# Reshaping a helical minibinder against threonine–tRNA ligase

The target, from an animal threonine–tRNA ligase: MMRELLVLSSSGKWPFWLSPRQALVVPVTSANDEYATKVRDQLHGAGFMVSVDTDPGRTLNKKIRTGQLAQYNFILVVGDKESSSGTVNVRTRDNKVHGEHTVEHVIERFRAFASSKTLEAEQEY

The starting binder, 72 residues long: QSSIREALELLEEMQDILTKLYLILYKEISEIKDPKERERRLEMIEKRYKKIMKAINDLEYELEKRLAEEED

Computed backbone of the complex, before any changes:
Amino acid sequence: MMRELLVLSSSGKWPFWLSPRQALVVPVTSANDEYATKVRDQLHGAGFMVSVDTDPGRTLNKKIRTGQLAQYNFILVVGDKESSSGTVNVRTRDNKVHGEHTVEHVIERFRAFASSKTLEAEQEY
Amino acid sequence: QSSIREALELLEEMQDILTKLYLILYKEISEIKDPKERERRLEMIEKRYKKIMKAINDLEYELEKRLAEEED
């Protein structure tokens, strides 16, 4: 475990339970900025290290790419569908798509990963 | 607005530095042979790490809100 943590730290790929950048919420368009901020507020209130990218100068793909390069463990994409359903589209930093999940489900999974101190949160999602 | 973005970038760097420091301490303390002292020290550094990291995240949250509010 310690050797794996040292290797991950040298690349900036922190395991979820240790990560300073656990999730990034990304709106599909600026019309989704308010919902994206609401989702970020919910996750932050639950105790997680989260941010939101509402930069009007970045395209959706650029926001995702930037978040993956910064090594956010999870990228949570929110468009009109997600806004109306109270959900997010879960993507990982290794660019796997896990589909649409409620914010409450995401919080439940995040709590499980943090308590177990898994090194494989993105795979286990 | 530009200075808010600079502040956010600095906070990200501080988070990375703090995480690396925590791992160094975790490694050193994990080699302590007395299991009671080892556990006590590990709990202490984890609590301090989480407290500082949450404070940094709270600042990022406030700065991001200010950045969003200055859009008009």

The binder laid two helices across a site of mixed character. Its first helix faced the target's hydrophobic M2, L5, W14, L18 and P20, with salt bridges to R21 and D55. Its second reached the target's L18, P20 and M49, along with the more polar R40, D41, H44 and K117.

Every structure here is a model, and every verdict on binding is a prediction drawn from the modeled interface. Each round altered the best design so far, called the template, and was compared with it.

## The first helix against W14 and L18

Round 1 made the change T19→P, and computed binding went up sharply. The binder's threonine had rested on the target's W14 and L18, whereas proline rested on W14 and P20. Proline is usually costly inside a helix because it lacks a backbone NH, but its compact, nonpolar ring may have suited these target rings better than a side chain with a hydroxyl. The gain came even though the binder's N57 lost its hydrogen bond to the target's H44. This design became the template.

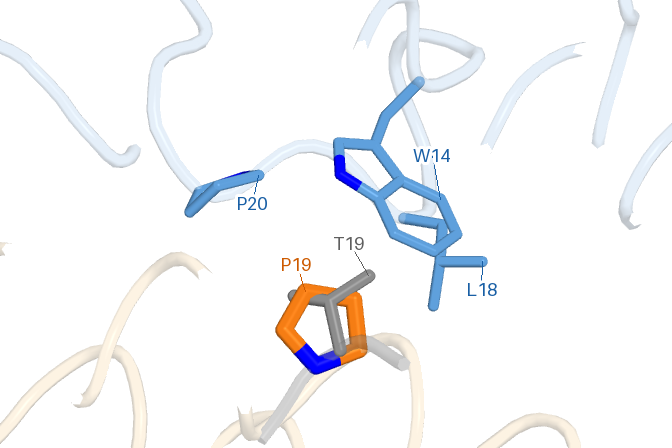
T19→P beside the target's W14, L18 and P20, with the old side chain in gray, the new one in orange and target residues in blue. Only one of the repeated predictions is pictured each time, with dashes for its possible hydrogen bonds; the description keeps to bonds found in a majority of the models.

Y22→R, in round 2, gave a poorer predicted binder. Like tyrosine, arginine lay against the target's W17 and L18, and it added a hydrogen bond to the W17 backbone. The binder's Y26 also reached W17, and N57 regained H44. However, the binder's Y49 lost both its packing on L18 and its hydrogen bond to that residue's backbone. A flexible, charged chain was probably a poor substitute for a ring in this hydrophobic spot, and Y22 stayed.

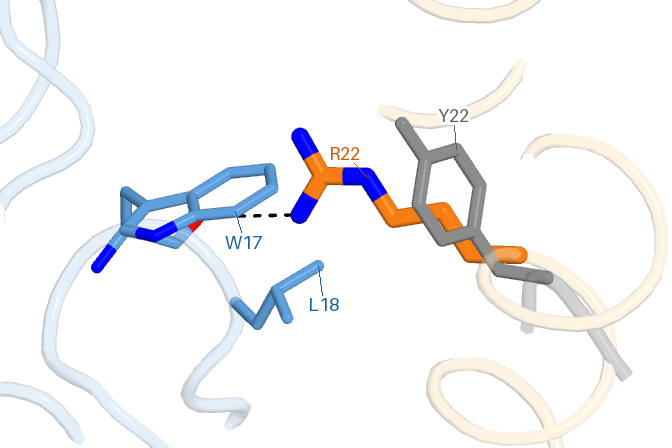
Y22→R with the target's W17 and L18.

## Polar contacts at H44 and R21

In round 3, D58→Y ranked lower. The aspartate on the second helix had hydrogen-bonded to the target's H44, which tyrosine only grazed. A new hydrogen bond from the binder's Q15 to the backbone of the target's P20 did not make up the difference. A short polar side chain seemed better placed to meet this histidine, and D58 was retained.

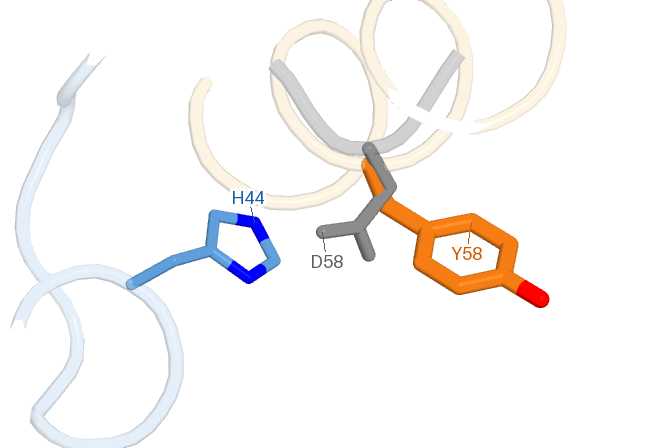
D58→Y next to the target's H44.

Round 4 paired D16→E/Y26→F, which underperformed in silico and was dropped. Both changes were conservative: glutamate kept the salt bridge to the target's R21, and phenylalanine still leaned on the target's M2. The binder's N57 even recovered its bond to H44. The contacts did not explain the decline, and neither change was tested alone.

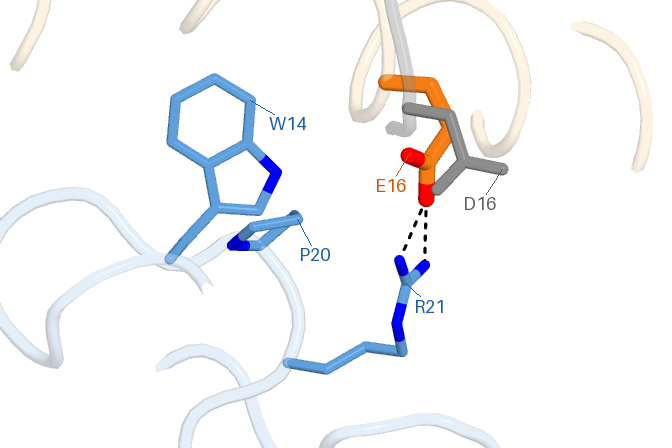
D16→E with the target's W14, P20 and R21.

## Around W17, M2 and M49

With E28→K/K50→F in round 5, the design was more likely to bind, by the model. Binder position 28 made no lasting contact as either residue. Position 50 had made none as lysine, but phenylalanine settled against the target's W17, while the binder's Y22 let go of W17 and its L23 let go of L18. The new aromatic pairing was the likeliest source of the gain, although the charge reversal at 28 could have contributed. Both changes entered the template.

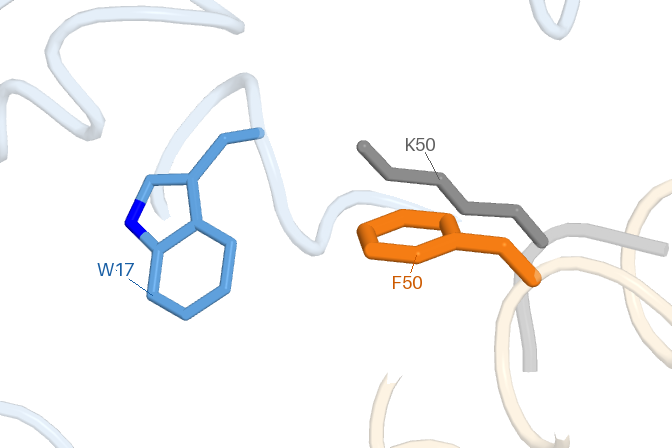
K50→F and the target's W17.

Round 6 tried K27→D, and the ranking was essentially unchanged. Lysine had only brushed the target's M2, and aspartate sat more closely against it. A methionine offers neither charge a partner, which may be why the reversal mattered so little. The template kept K27.

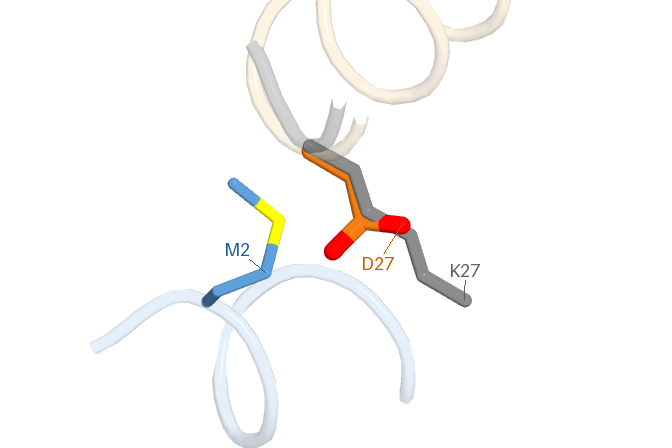
K27→D near the target's M2.

Computed binding went down with M53→F in round 7. The binder's methionine had fitted against the target's P20 and M49. Phenylalanine touched both and added S19, while the binder's Q15 picked up M49 and Y22 picked up W17. Yet the hydrogen bond from the binder's Y49 to the target's L18 backbone disappeared, as it had in round 2. The broad ring may have crowded this central position, and it was not adopted.

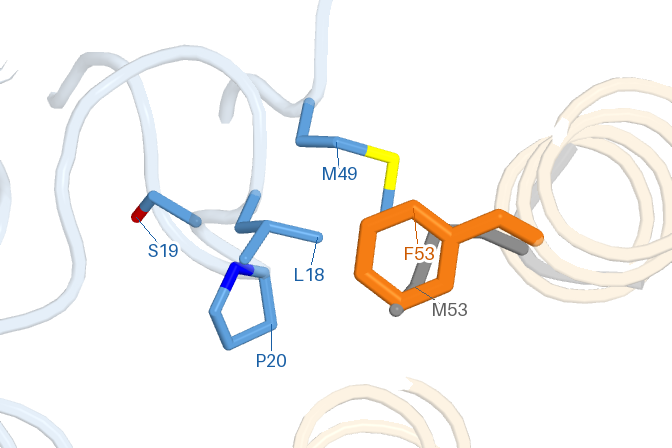
M53→F among the target's L18, S19, P20 and M49.

## The binder's ends and the edge by M2

Round 8 combined S3→R/E71→Q/D72→Q and produced a better predicted binder. These positions lay near the two ends of the binder, and none held a steady contact with the target before or after, so the contacts offered no explanation. Together the changes made the binder less negative, but an effect of overall charge was only a guess. All three were carried forward.

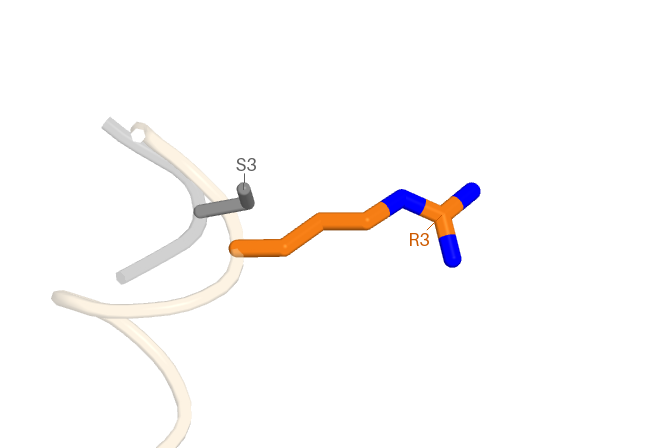
S3→R, with no target residue close enough to be drawn.

K27→A, in round 9, left computed binding about where it was. Alanine gave up the lysine's faint touch on the target's M2 and made no steady contact of its own. As in round 6, this side chain appeared to contribute little, and the template stood.

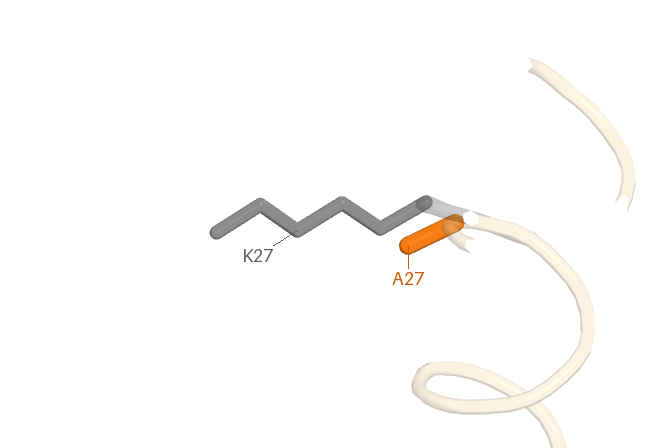
K27→A, with no target residue near enough to show.

## The second helix over M49 and H44

Round 10 introduced M53→I/K54→F, and the design outperformed the template in silico. Isoleucine preserved the packing on the target's P20 and M49. At binder position 54, lysine had found no steady partner, whereas phenylalanine covered the target's H44, G47 and M49. Glycine has no side chain, so G47 plausibly left room for a flat ring to lie close.

Nearby contacts shifted too. The binder's N57 traded a hydrogen bond to the target's F48 backbone for bonds to R40 and the V50 backbone. The binder's E12 gained a backbone hydrogen bond with the target's R21, while Y61 stopped packing on D41 and H44. The added aromatic cover was an appealing explanation, but it could not be separated from the isoleucine. The pair became part of the template.

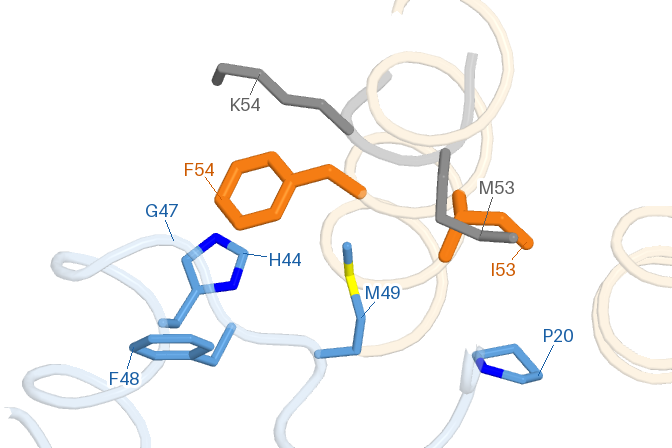
M53→I/K54→F with the target's P20, H44, G47, F48 and M49.

## The hydrophobic patch from M2 to P20

In round 11, P19→D/L23→K was far less likely to bind, by the model, and was discarded. In the template, the binder's P19 had sat on the target's W14 and P20, and its L23 on M2, L5 and W14. The variant could not be placed on the target with confidence, so it had no reliable contacts to compare. Burying charges against such an oily surface would be costly, which probably accounted for the result, though the share of each change was unknown.

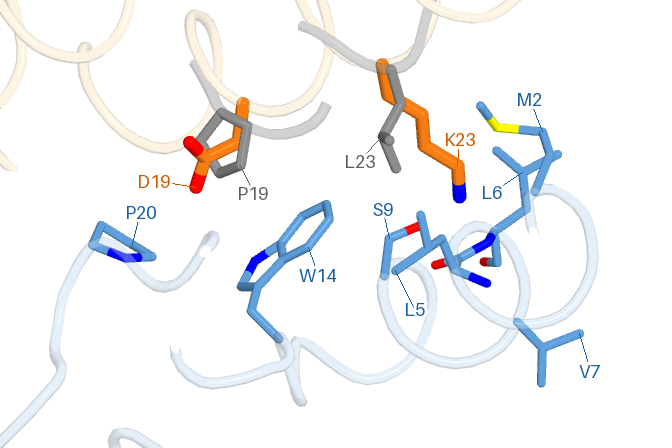
P19→D/L23→K, laid onto the earlier design's pose, with the target's M2, L5, L6, V7, S9, W14 and P20.

Y22→S/Y49→Q ranked lower in round 12. Both binder tyrosines had pressed on the target's L18, and Y49 had also hydrogen-bonded to its backbone. Serine scarcely reached L18, and glutamine made no steady contact. The binder's F50 also shifted from the target's W17 to M49. Uncovering the leucine was the likely cost, and both tyrosines remained.

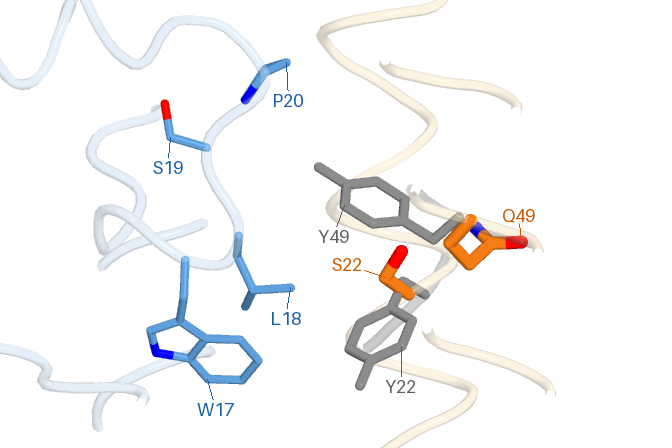
Y22→S/Y49→Q with the target's W17, L18, S19 and P20.

Round 13 tested Y22→W, which came out roughly level with the template. Tryptophan held on to the target's L18 and extended to W17, and the binder's L23 gained a contact with the target's L6. Alongside the arginine and serine variants, this suggested that position 22 suited an aromatic ring, with no clear reward for a larger one. Tyrosine stayed.

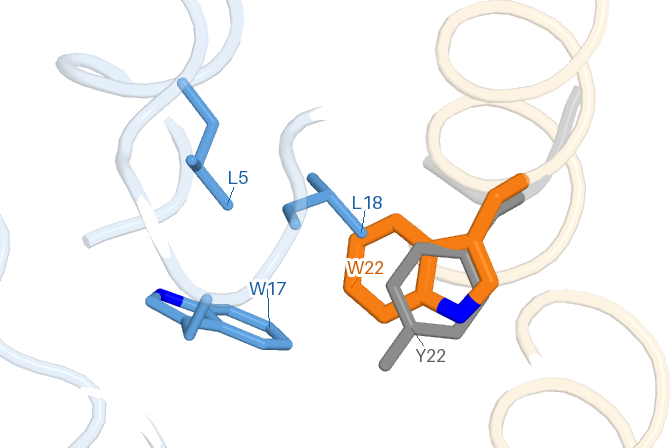
Y22→W beside the target's L5, W17 and L18.

## The polar rim at R21, R40 and H44

Q15→I/D58→T made no real difference to computed binding in round 14. Isoleucine kept glutamine's packing on the target's P20 and R21 but could not hydrogen-bond to R21, and the binder's E12 switched from a backbone bond to a salt bridge with that arginine. Threonine both packed on and hydrogen-bonded to the target's H44, where aspartate by then only packed. The binder's N57 lost its bond to the target's R40. Gains and losses may have cancelled, and neither change was kept.

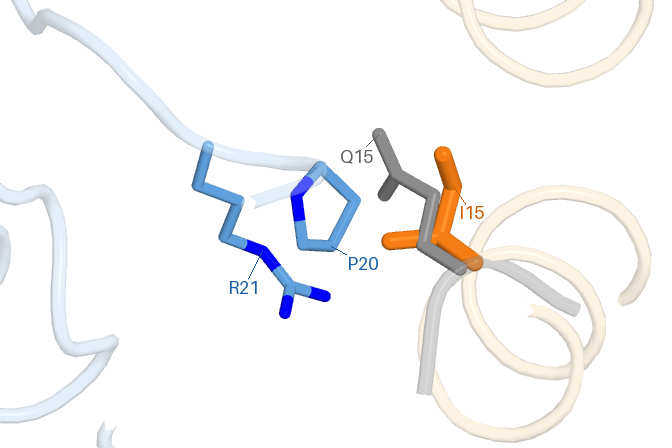
Q15→I with the target's P20 and R21.

In round 15, K27→N/Y61→W ranked about the same as the template, which was retained. Asparagine, like lysine, just skimmed the target's M2. The binder's Y61 had lain along the target's R40 and hydrogen-bonded to D41. Tryptophan spread over T37, R40 and V52 but lacked the D41 bond, and the binder's N57 again lost its bond to R40. Wider packing seemed to offset the missing polar contacts.

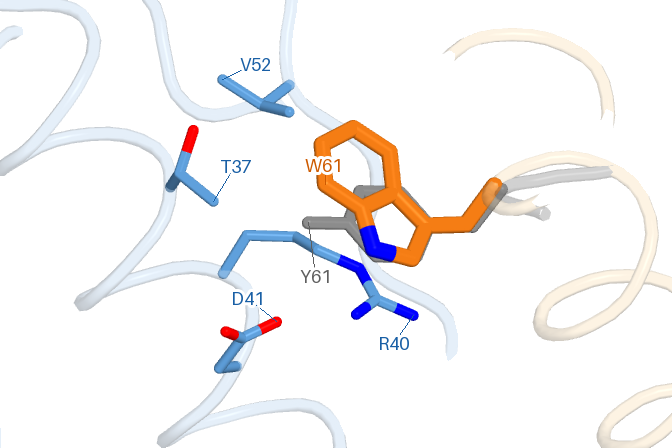
Y61→W among the target's T37, R40, D41 and V52.

Round 16 brought F54→Q/N57→P, a much poorer predicted binder that was set aside. Glutamine replaced the ring's cover of the target's H44, G47 and M49 with a hydrogen bond to the G47 backbone. The binder's N57 had bonded to the target's R40, H44 and V50 backbone while packing on M49. Proline packed on H44 and M49 and had a backbone bond with R40, but its side chain could not rebuild that network, and it may have strained the helix. Either change, or both, could have driven the fall.

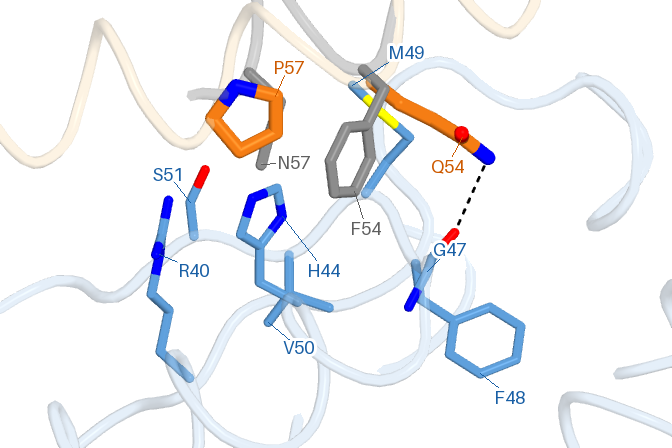
F54→Q/N57→P with the target's R40, H44, G47, F48, M49, V50 and S51.

## What the target wants

The best design was the template from round 10, which carried S3→R/T19→P/E28→K/K50→F/M53→I/K54→F/E71→Q/D72→Q. It ranked far higher than the starting binder and had a confidently predicted interface.

Its sequence: QSRIREALELLEEMQDILPKLYLILYKKISEIKDPKERERRLEMIEKRYFKIIFAINDLEYELEKRLAEEQQ

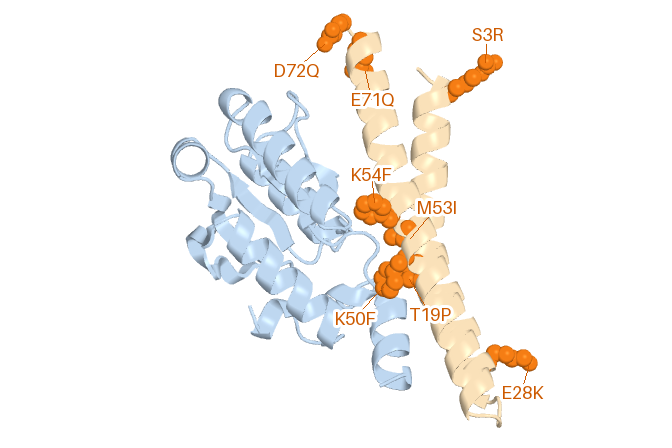
The final complex, with the target in pale blue, the binder in pale orange and the side chains that differ from the start as orange spheres.

The predictions favor a nonpolar center. On the binder's first helix, that means P19 against the target's W14 and P20, and L23 against M2, L5 and W14. The target's L18 is best covered by an aromatic at binder position 22 and by Y49, which also bonds to its backbone. On the second helix, the favored set is F50 on the target's W17, an aliphatic residue at 53 on P20 and M49, and F54 over H44, G47 and M49, though these changes arrived in pairs.

Around that center, the models favor keeping the binder's D16 opposite the target's R21, N57 among R40, H44 and V50, and a short polar residue at 58 beside H44. Either tyrosine or tryptophan appears to serve at 61, and position 27 tolerated every residue tried.

The predictions argue against charges in the hydrophobic patch at 19, 22 and 23, against bulky rings at 53 or 58, and against giving up F54 and N57 together. Extra contacts alone are no reason to expect better binding, especially when they come at the cost of Y49's hold on the target's L18.